The target is methylated-DNA--[protein]-cysteine S-methyltransferase from the FCB group.

Target sequence: MGFSITKLFYSVFPSPIGLMYAAATDHGVCRLTYDVSDEAFETDLMNRYGRPAEYASSSPLLQSLENQMTQYFMGGLTRFDIPLDFLEGTPFYHRVWRAQQKIPFGQVCSYKWVAEQVGKPRAARAVGQANRRSCISILVPCHRVISHSGHLGGFGDRPDVKAFLLDHEGAKYIGGK

Starting minibinder sequence: MSEQARQLRRALARRYGDDIADEVIERLKKEFPDERPSYLDILKALVRLEDEVIEPKLEERAA

Co-folded model of the target and the binder:
Amino acid sequence: MGFSITKLFYSVFPSPIGLMYAAATDHGVCRLTYDVSDEAFETDLMNRYGRPAEYASSSPLLQSLENQMTQYFMGGLTRFDIPLDFLEGTPFYHRVWRAQQKIPFGQVCSYKWVAEQVGKPRAARAVGQANRRSCISILVPCHRVISHSGHLGGFGDRPDVKAFLLDHEGAKYIGGK
Amino acid sequence: MSEQARQLRRALARRYGDDIADEVIERLKKEFPDERPSYLDILKALVRLEDEVIEPKLEERAA
């Protein structure tokens, strides 16, 4: 199931964490990443979905995403209204990502808490694996998931971005502003 | 910032064309001549330049 014939569209827009690259299907945003080259983004889509995306800066969905993301970074938006289309991941990953979407702006939760929410209270490490496989940055707010101790935890090779997003949101964590 | 500036220029040019992209980049360089602006400062400037540069030039093209 995850390999639809659905066309992919993409746009590129600026943000405080670099240029953002967003891909979508007719059903919603399926990939959102940042601070990568055009070539890296194209390679990423080929590796994940076996197809390129058509540049479509006039797409209403992608324009709405850009507008909402700009408002988020400028301090005017705390809840996104953007449909998502998960083209990858297991049913467990989907449950994790959907549970994370419920963590409010400015709040943090532990990996253990997320594991409990998805009915697998001993699976905090597996939640961390789902976070590393996250495909739709910010809209699936895995940056709001921190260690049980209150420390930032991992965010791939970009802990600076996790700290930035949490500080932007006014979230409290150990080492935070 | 030169690689990030090149990427930004390419994104603007793809979306609006070379003349708008060049004008926007020139305005950003004048606003932040020898400083290292934060990405947030750049985003704020781009939102303002939408009204000051981008929209007016797009309207000129439609005429």
């Amino acid at each position: 199931m995850g390999f639809s014939i659905t066309k992919l569209f993409y746009s590129v827009f600026p943000s405080p964490i670099g240029l953002m690259y967003a891909a979508a299907t007719d059903h919603g945003v399926c990939r959102l990443t940042y601070d990568v080259s055009d070539e890296a983004f194209e390679t990423d889509l080929m590796n994940r979905y076996g197809r390129p995306a058509e540049y479509a800066s006039s797409s209403p969905l992608l324009q709405s995403l850009e507008n909402q993301m700009t408002q988020y970074f400028m301090g005017g938006l705390t809840r996104f209204d953007i449909p998502l289309d998960f083209l990858e991941g297991t049913p467990f990953y989907h449950r994790v990502w959907r549970a994370q979407q419920k963590i409010p702006f400015g709040q943090v939760c532990s990996y253990k808490w997320v594991a409990e929410q998805v009915g697998k209270p001993r699976a905090a490490r597996a939640v961390g694996q789902a976070n590393r496989r996250s495909c739709i940055s910010i809209l699936v707010p895995c940056h709001r998931v921190i260690s049980h101790s209150g420390h930032l935890g991992g965010f791939g090779d970009r802990p600076d971005v996790k700290a930035f997003l949490l500080d932007h949101e006014g979230a409290k964590y150990i080492g935070g502003k | 910032m030169s690689e990030q500036a090149r990427q930004l220029r390419r994104a603007l040019a793809r979306r609006y064309g070379d003349d708008i992209a060049d004008e926007v980049i020139e305005r950003l360089k004048k606003e932040f001549p020898d400083e290292r602006p934060s990405y947030l400062d750049i985003l704020k400037a781009l939102v303002r330049l939408e009204d000051e540069v981008i929209e007016p030039k797009l309207e000129e093209r439609a005429a």

All structures and binding effects here are computed rather than measured, so they may be mistaken.

## Variant 1: A11R

The A11R variant is thought to leave the binder far less able to bind the target. In the starting design, A11 sits on helix 1 and only grazes target V12, L19 and Y55. With arginine there, the binder cannot be placed reliably on the target. The likely reason is that a long, charged side chain does not fit a largely hydrophobic spot that accommodates a methyl group. The starting design remains the parent sequence.

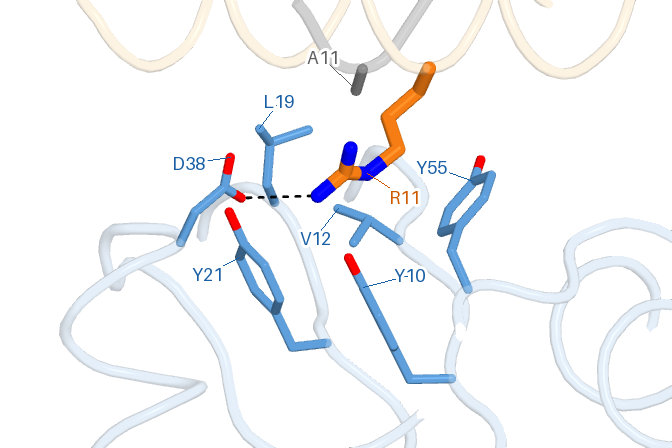
A11R is shown near target V12, L19 and Y55, with the old side chain in gray, the new one in orange and the target's residues in blue. These views use one predicted model apiece and draw its polar contacts as dashes; the text follows the consensus of the predictions, so the two can differ.

## Variant 2: K44V

Predicted binding by the K44V variant trails that of the parent sequence. Binder K44, on helix 3, rests against target M74, whereas the valine version has no dependable binding arrangement. Lysine's long, flexible stem may reach the methionine in a way that a short, branched side chain cannot. The edit is dropped.

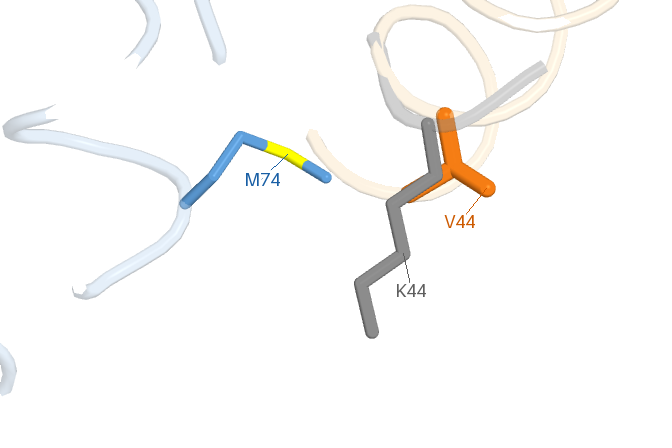
The binder's K44V edit is shown beside target M74.

## Variant 3: Y39N

In the Y39N variant, the modelled association with the target is stronger than in the parent sequence. On binder helix 3, Y39 lies against target P16 and I17. Asparagine keeps the P16 contact, gives up I17 and adds a hydrogen bond to the P16 backbone, while binder L43 loses touch with target M74. A small amide suits an exposed loop backbone, and the new bond plausibly outweighs the lost packing. Y39N is carried forward.

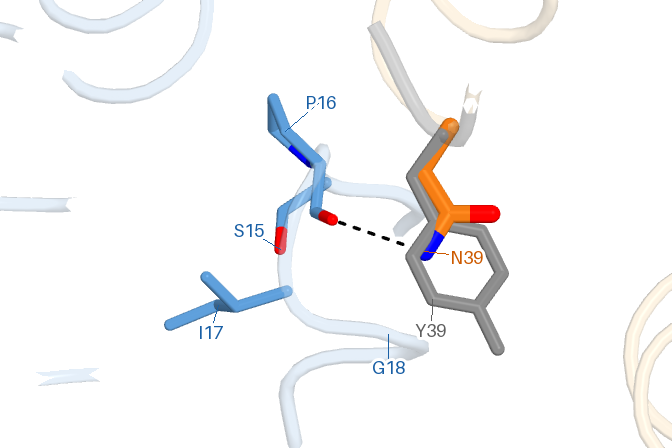
Y39N is shown with target S15, P16, I17 and G18.

## Variant 4: K44L

With the K44L edit, interaction with the target is expected to be less favoured than in the parent sequence. Binder K44 now only brushes target M74, and leucine does the same. Elsewhere, binder A11 settles against target V12, so the contacts do not explain the decline. Since valine also fares worse, this position may prefer a flexible, polar residue to a branched hydrophobic one. K44 stays.

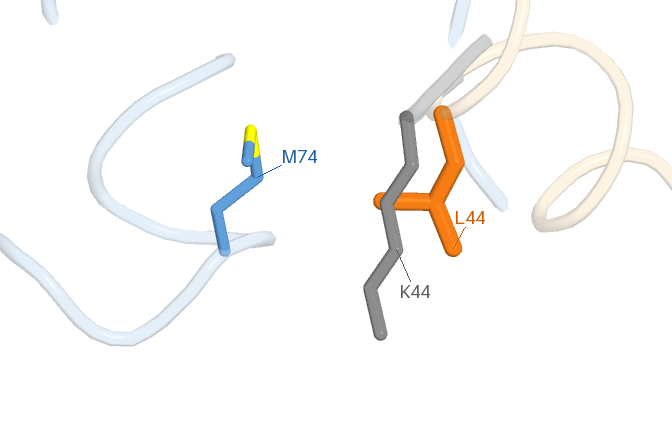
K44L is shown next to target M74.

## Variant 5: R15K

Carrying R15K, the binder is predicted to bind more strongly than the parent sequence. On helix 1, arginine and lysine both lean on target S57 and form a salt bridge with target E66. The visible difference lies on helix 3, where binder L43 regains its contact with target M74. The slimmer lysine may preserve the charge pair while letting the helices seat better. R15K joins Y39N in the parent sequence.

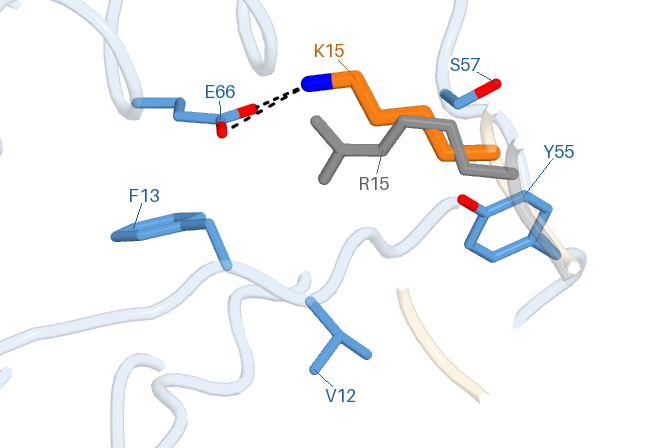
R15K is shown among target V12, F13, Y55, S57 and E66.

## Variant 6: K15L

The K15L variant's computed binding falls far short of the parent sequence's. Binder K15 touches target S57 and pairs with E66, but leucine has no charge to offer the glutamate, and no trustworthy complex emerges. Because both arginine and lysine support the interface, the positive charge is probably what matters most here. K15 is retained.

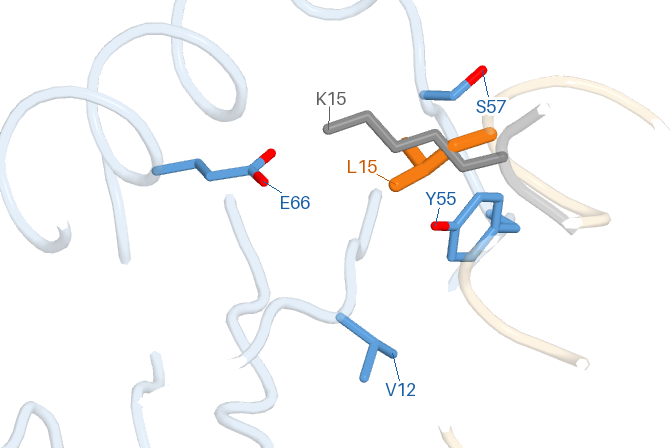
K15L is shown with target V12, Y55, S57 and E66.

## Variant 7: R14I

The R14I edit is expected to leave the binder less able to bind than the parent sequence. R14, on binder helix 1, makes a hydrogen bond to target Y10 and lies against target Y55. Isoleucine keeps the Y55 contact, but its side chain cannot form hydrogen bonds. Losing the link to Y10 is the likely cost, and the edit is not kept.

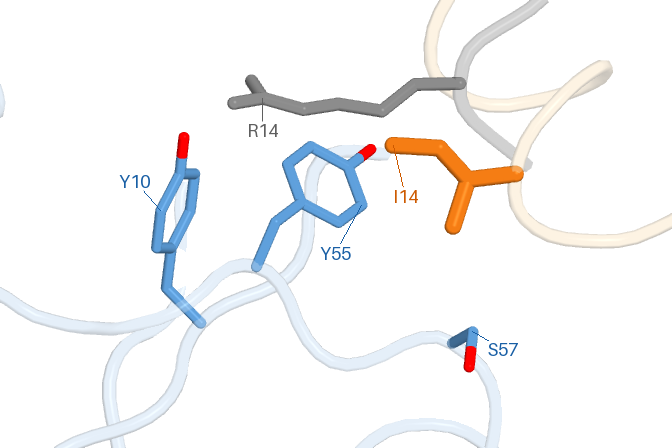
R14I is shown near target Y10, Y55 and S57.

## Variant 8: L40P

Modelled binding by the L40P variant lags far behind that of the parent sequence. Both leucine and proline at this helix 3 position contact target P16, so the contacts alone do not account for the drop. Proline restricts the backbone and has less reach than leucine, which may disturb how the start of the helix meets the target loop. The binder keeps L40.

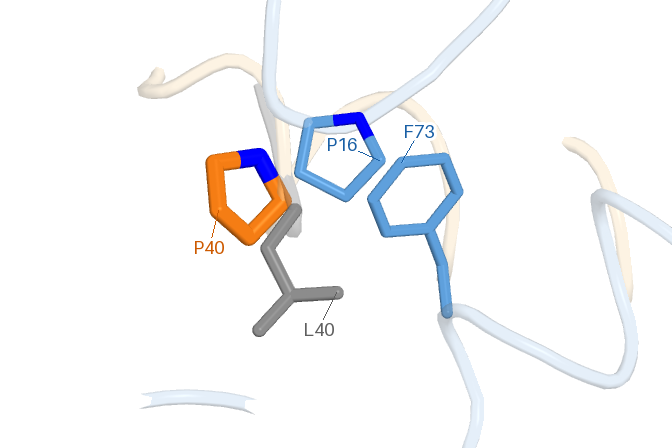
L40P is shown beside target P16 and F73.

## Variant 9: L46F

In the L46F variant, the predicted hold on the target is weaker than in the parent sequence. Either side chain on binder helix 3 sits against target P14. Elsewhere, binder L8 gains contact with target L19, binder A11 gains a backbone hydrogen bond to target Y55, and binder E50 comes close to target E66. The larger ring may shift the binder so that repulsion between these glutamates outweighs the added contacts. L46 stays.

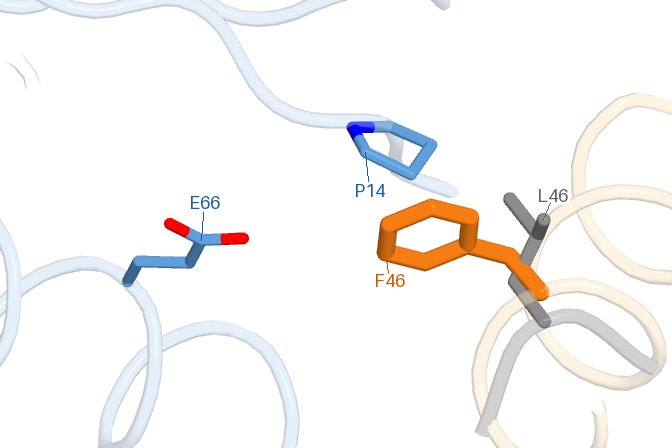
L46F is shown with target P14 and E66.

## Variant 10: L43F

With L43F, interaction with the target is predicted to be more favourable than in the parent sequence. L43, on binder helix 3, touches target P14, P16 and M74. Phenylalanine keeps these and also reaches target S15, T70 and F73, apparently filling more of the mostly hydrophobic space between the proline-bearing loop and the neighbouring helix.

The gain comes even though binder N39 loses its hydrogen bond to the target P16 backbone and binder K44 loses contact with target M74, which suggests that neither interaction is indispensable. L43F is carried forward with R15K/Y39N.

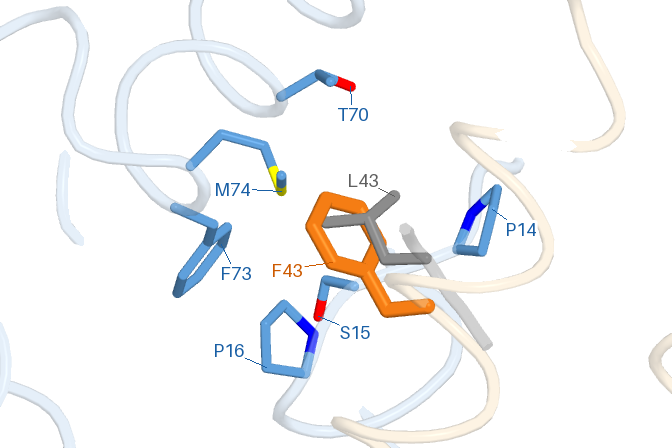
L43F is shown among target P14, S15, P16, T70, F73 and M74.

## Variant 11: D41E

Carrying D41E, the binder is expected to bind much like the parent sequence. Neither aspartate nor glutamate at this helix 3 position makes a lasting contact with the target, so lengthening the acidic side chain probably changes little at the interface. The parent sequence keeps D41.

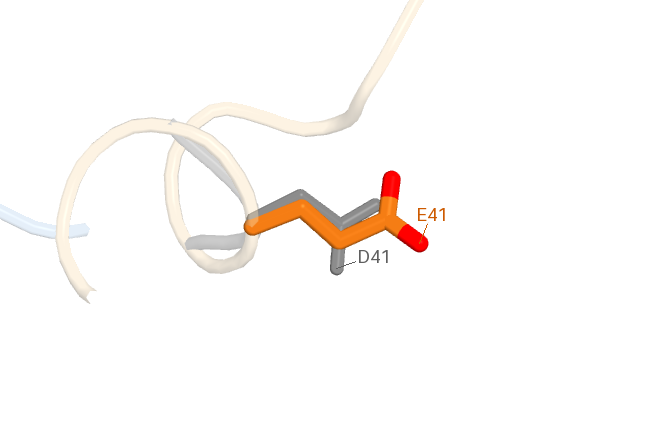
D41E is shown with no target residue close enough to draw.

## Variant 12: R14W

In predicted binding, the R14W variant greatly underperforms the parent sequence. Like isoleucine, tryptophan at binder position 14 stays against target Y55 but lacks arginine's hydrogen bond to target Y10. Binder N39 picks up a contact with target I17, which does not compensate. Both replacements point to the value of the Y10 bond, and the rigid bulk of the indole may explain the larger penalty here. R14 is retained.

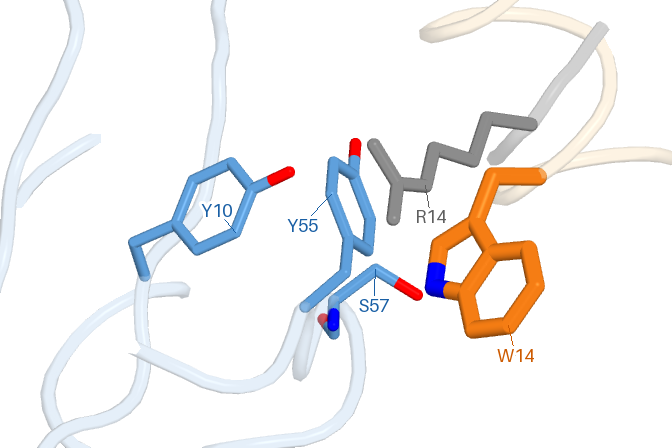
R14W is shown near target Y10, Y55 and S57.

## Variant 13: K57R

The K57R variant is thought to be about as able to bind as the parent sequence. Binder position 57 lies late in helix 3, and neither lysine nor arginine engages the target consistently. The swap preserves the charge and presumably goes unnoticed at the interface. It is not adopted.

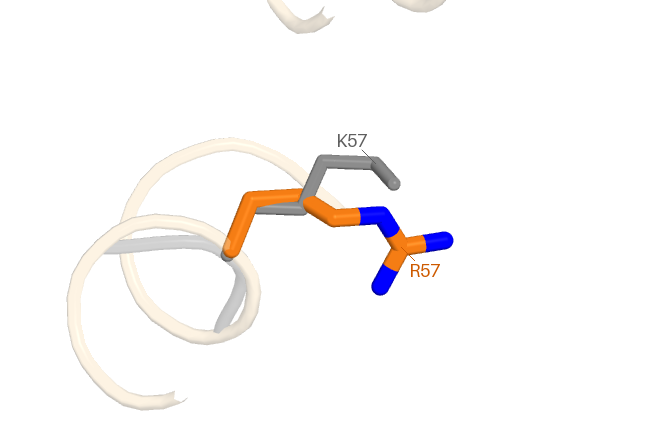
K57R is shown on the binder, with no target residue within drawing range.

## Variant 14: R36N

Computed binding by the R36N variant resembles that of the parent sequence. This binder loop position has no persistent target contact before or after the edit, so its positive charge appears to add little to binding. The parent sequence is unchanged.

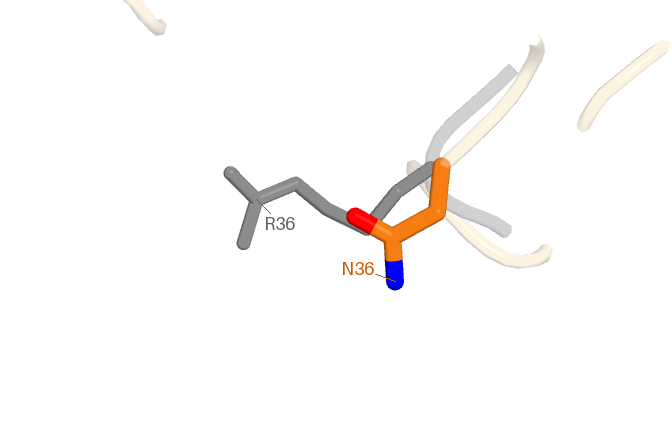
R36N is shown without target residues, as none lies near enough.

## Variant 15: K30R

In the K30R variant, the modelled association is about as strong as in the parent sequence. K30 belongs to binder helix 2, and neither it nor the arginine holds a contact with the target. That probably explains the neutral result, and K30 stays.

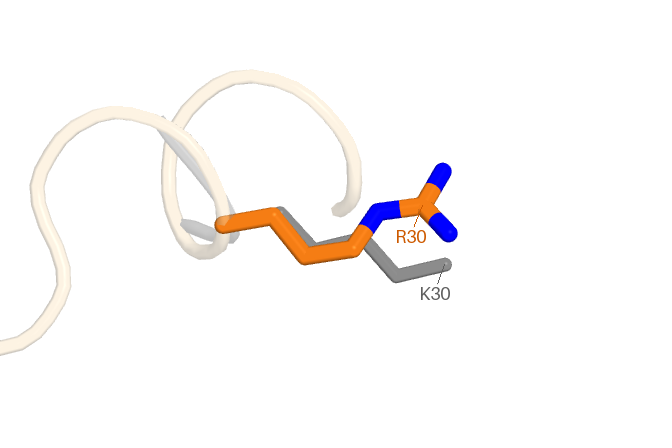
K30R is shown in a close-up that includes no target residue.

## Variant 16: I42V

Under the I42V edit, interaction with the target is expected to be essentially unaffected. Although position 42 adjoins F43 on binder helix 3, neither isoleucine nor valine keeps in touch with the target. Removing a methyl group seems tolerated but offers no advantage, so the parent sequence keeps I42.

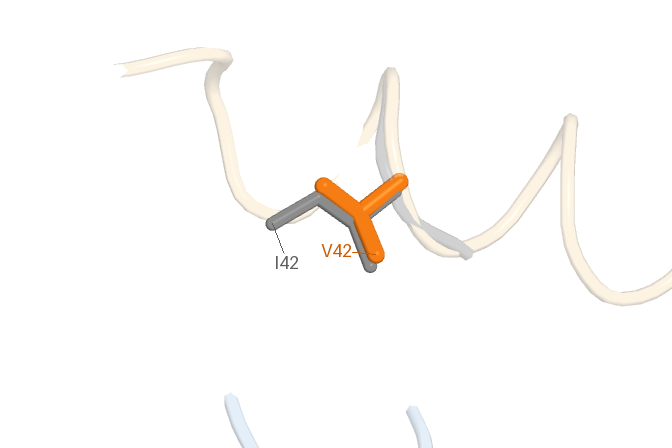
I42V is shown with no target residue near enough to appear.

## Variant 17: E35G

Carrying E35G, the binder is predicted to bind about as well as the parent sequence. Neither glutamate nor glycine in this binder loop forms a stable target contact. Losing the charge and freeing the backbone appear to matter little for binding, and the edit is not carried forward.

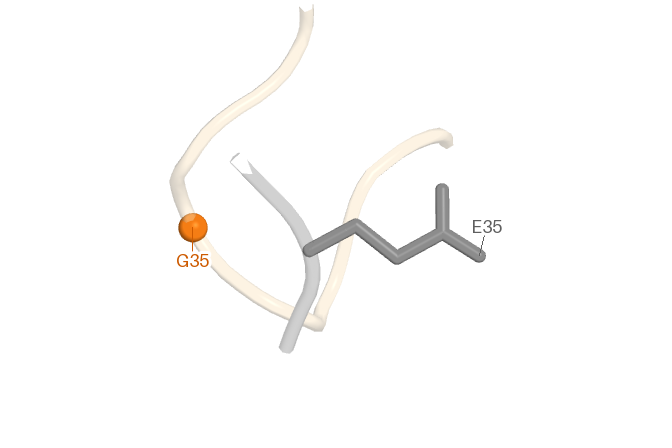
E35G is shown with the old binder laid onto the new pose and no target residue close enough to draw.

## The final design and what the target wants

The best design overall is R15K/Y39N/L43F, which is predicted to bind far better than the starting design and has a confidently modelled interface.

Final sequence: MSEQARQLRRALARKYGDDIADEVIERLKKEFPDERPSNLDIFKALVRLEDEVIEPKLEERAA

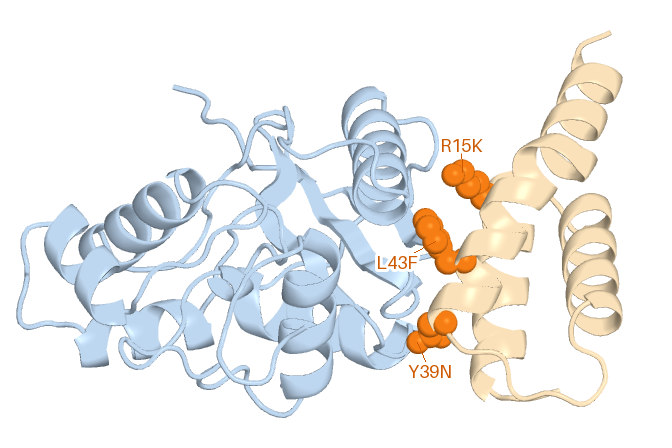
The whole final complex is shown with the target in pale blue, the binder in pale orange and the side chains that differ from the start as orange spheres.

The predictions favour a binder that combines mostly polar contacts from helix 1 with hydrophobic packing from helix 3. On helix 1, position 14 does best as arginine, which hydrogen bonds to target Y10 while lying against Y55. Position 15 calls for a positive charge facing target E66, with lysine preferred to arginine. Position 11 appears to need a small side chain, such as alanine, against target V12. Binder Q7 touches target L19 and hydrogen bonds to Y21 and the V36 backbone, and binder R10 forms a salt bridge with target D38, though no variant tests either position.

On helix 3, the predictions favour phenylalanine at 43, spanning the target's P14 to P16 loop and its helical residues T70, F73 and M74. Around it, they prefer asparagine to tyrosine at 39, and leucine at both 40 and 46, against target P16 and P14 respectively.

The edits to avoid, on these predictions, are arginine at binder position 11, hydrophobic replacements at 14, 15 or 44, proline at 40 and phenylalanine at 46. Bringing an acidic binder residue close to target E66 may also be costly. The edits tried at binder positions 30, 35, 36, 41, 42 and 57, which have no lasting target contact, leave predicted binding about where it is.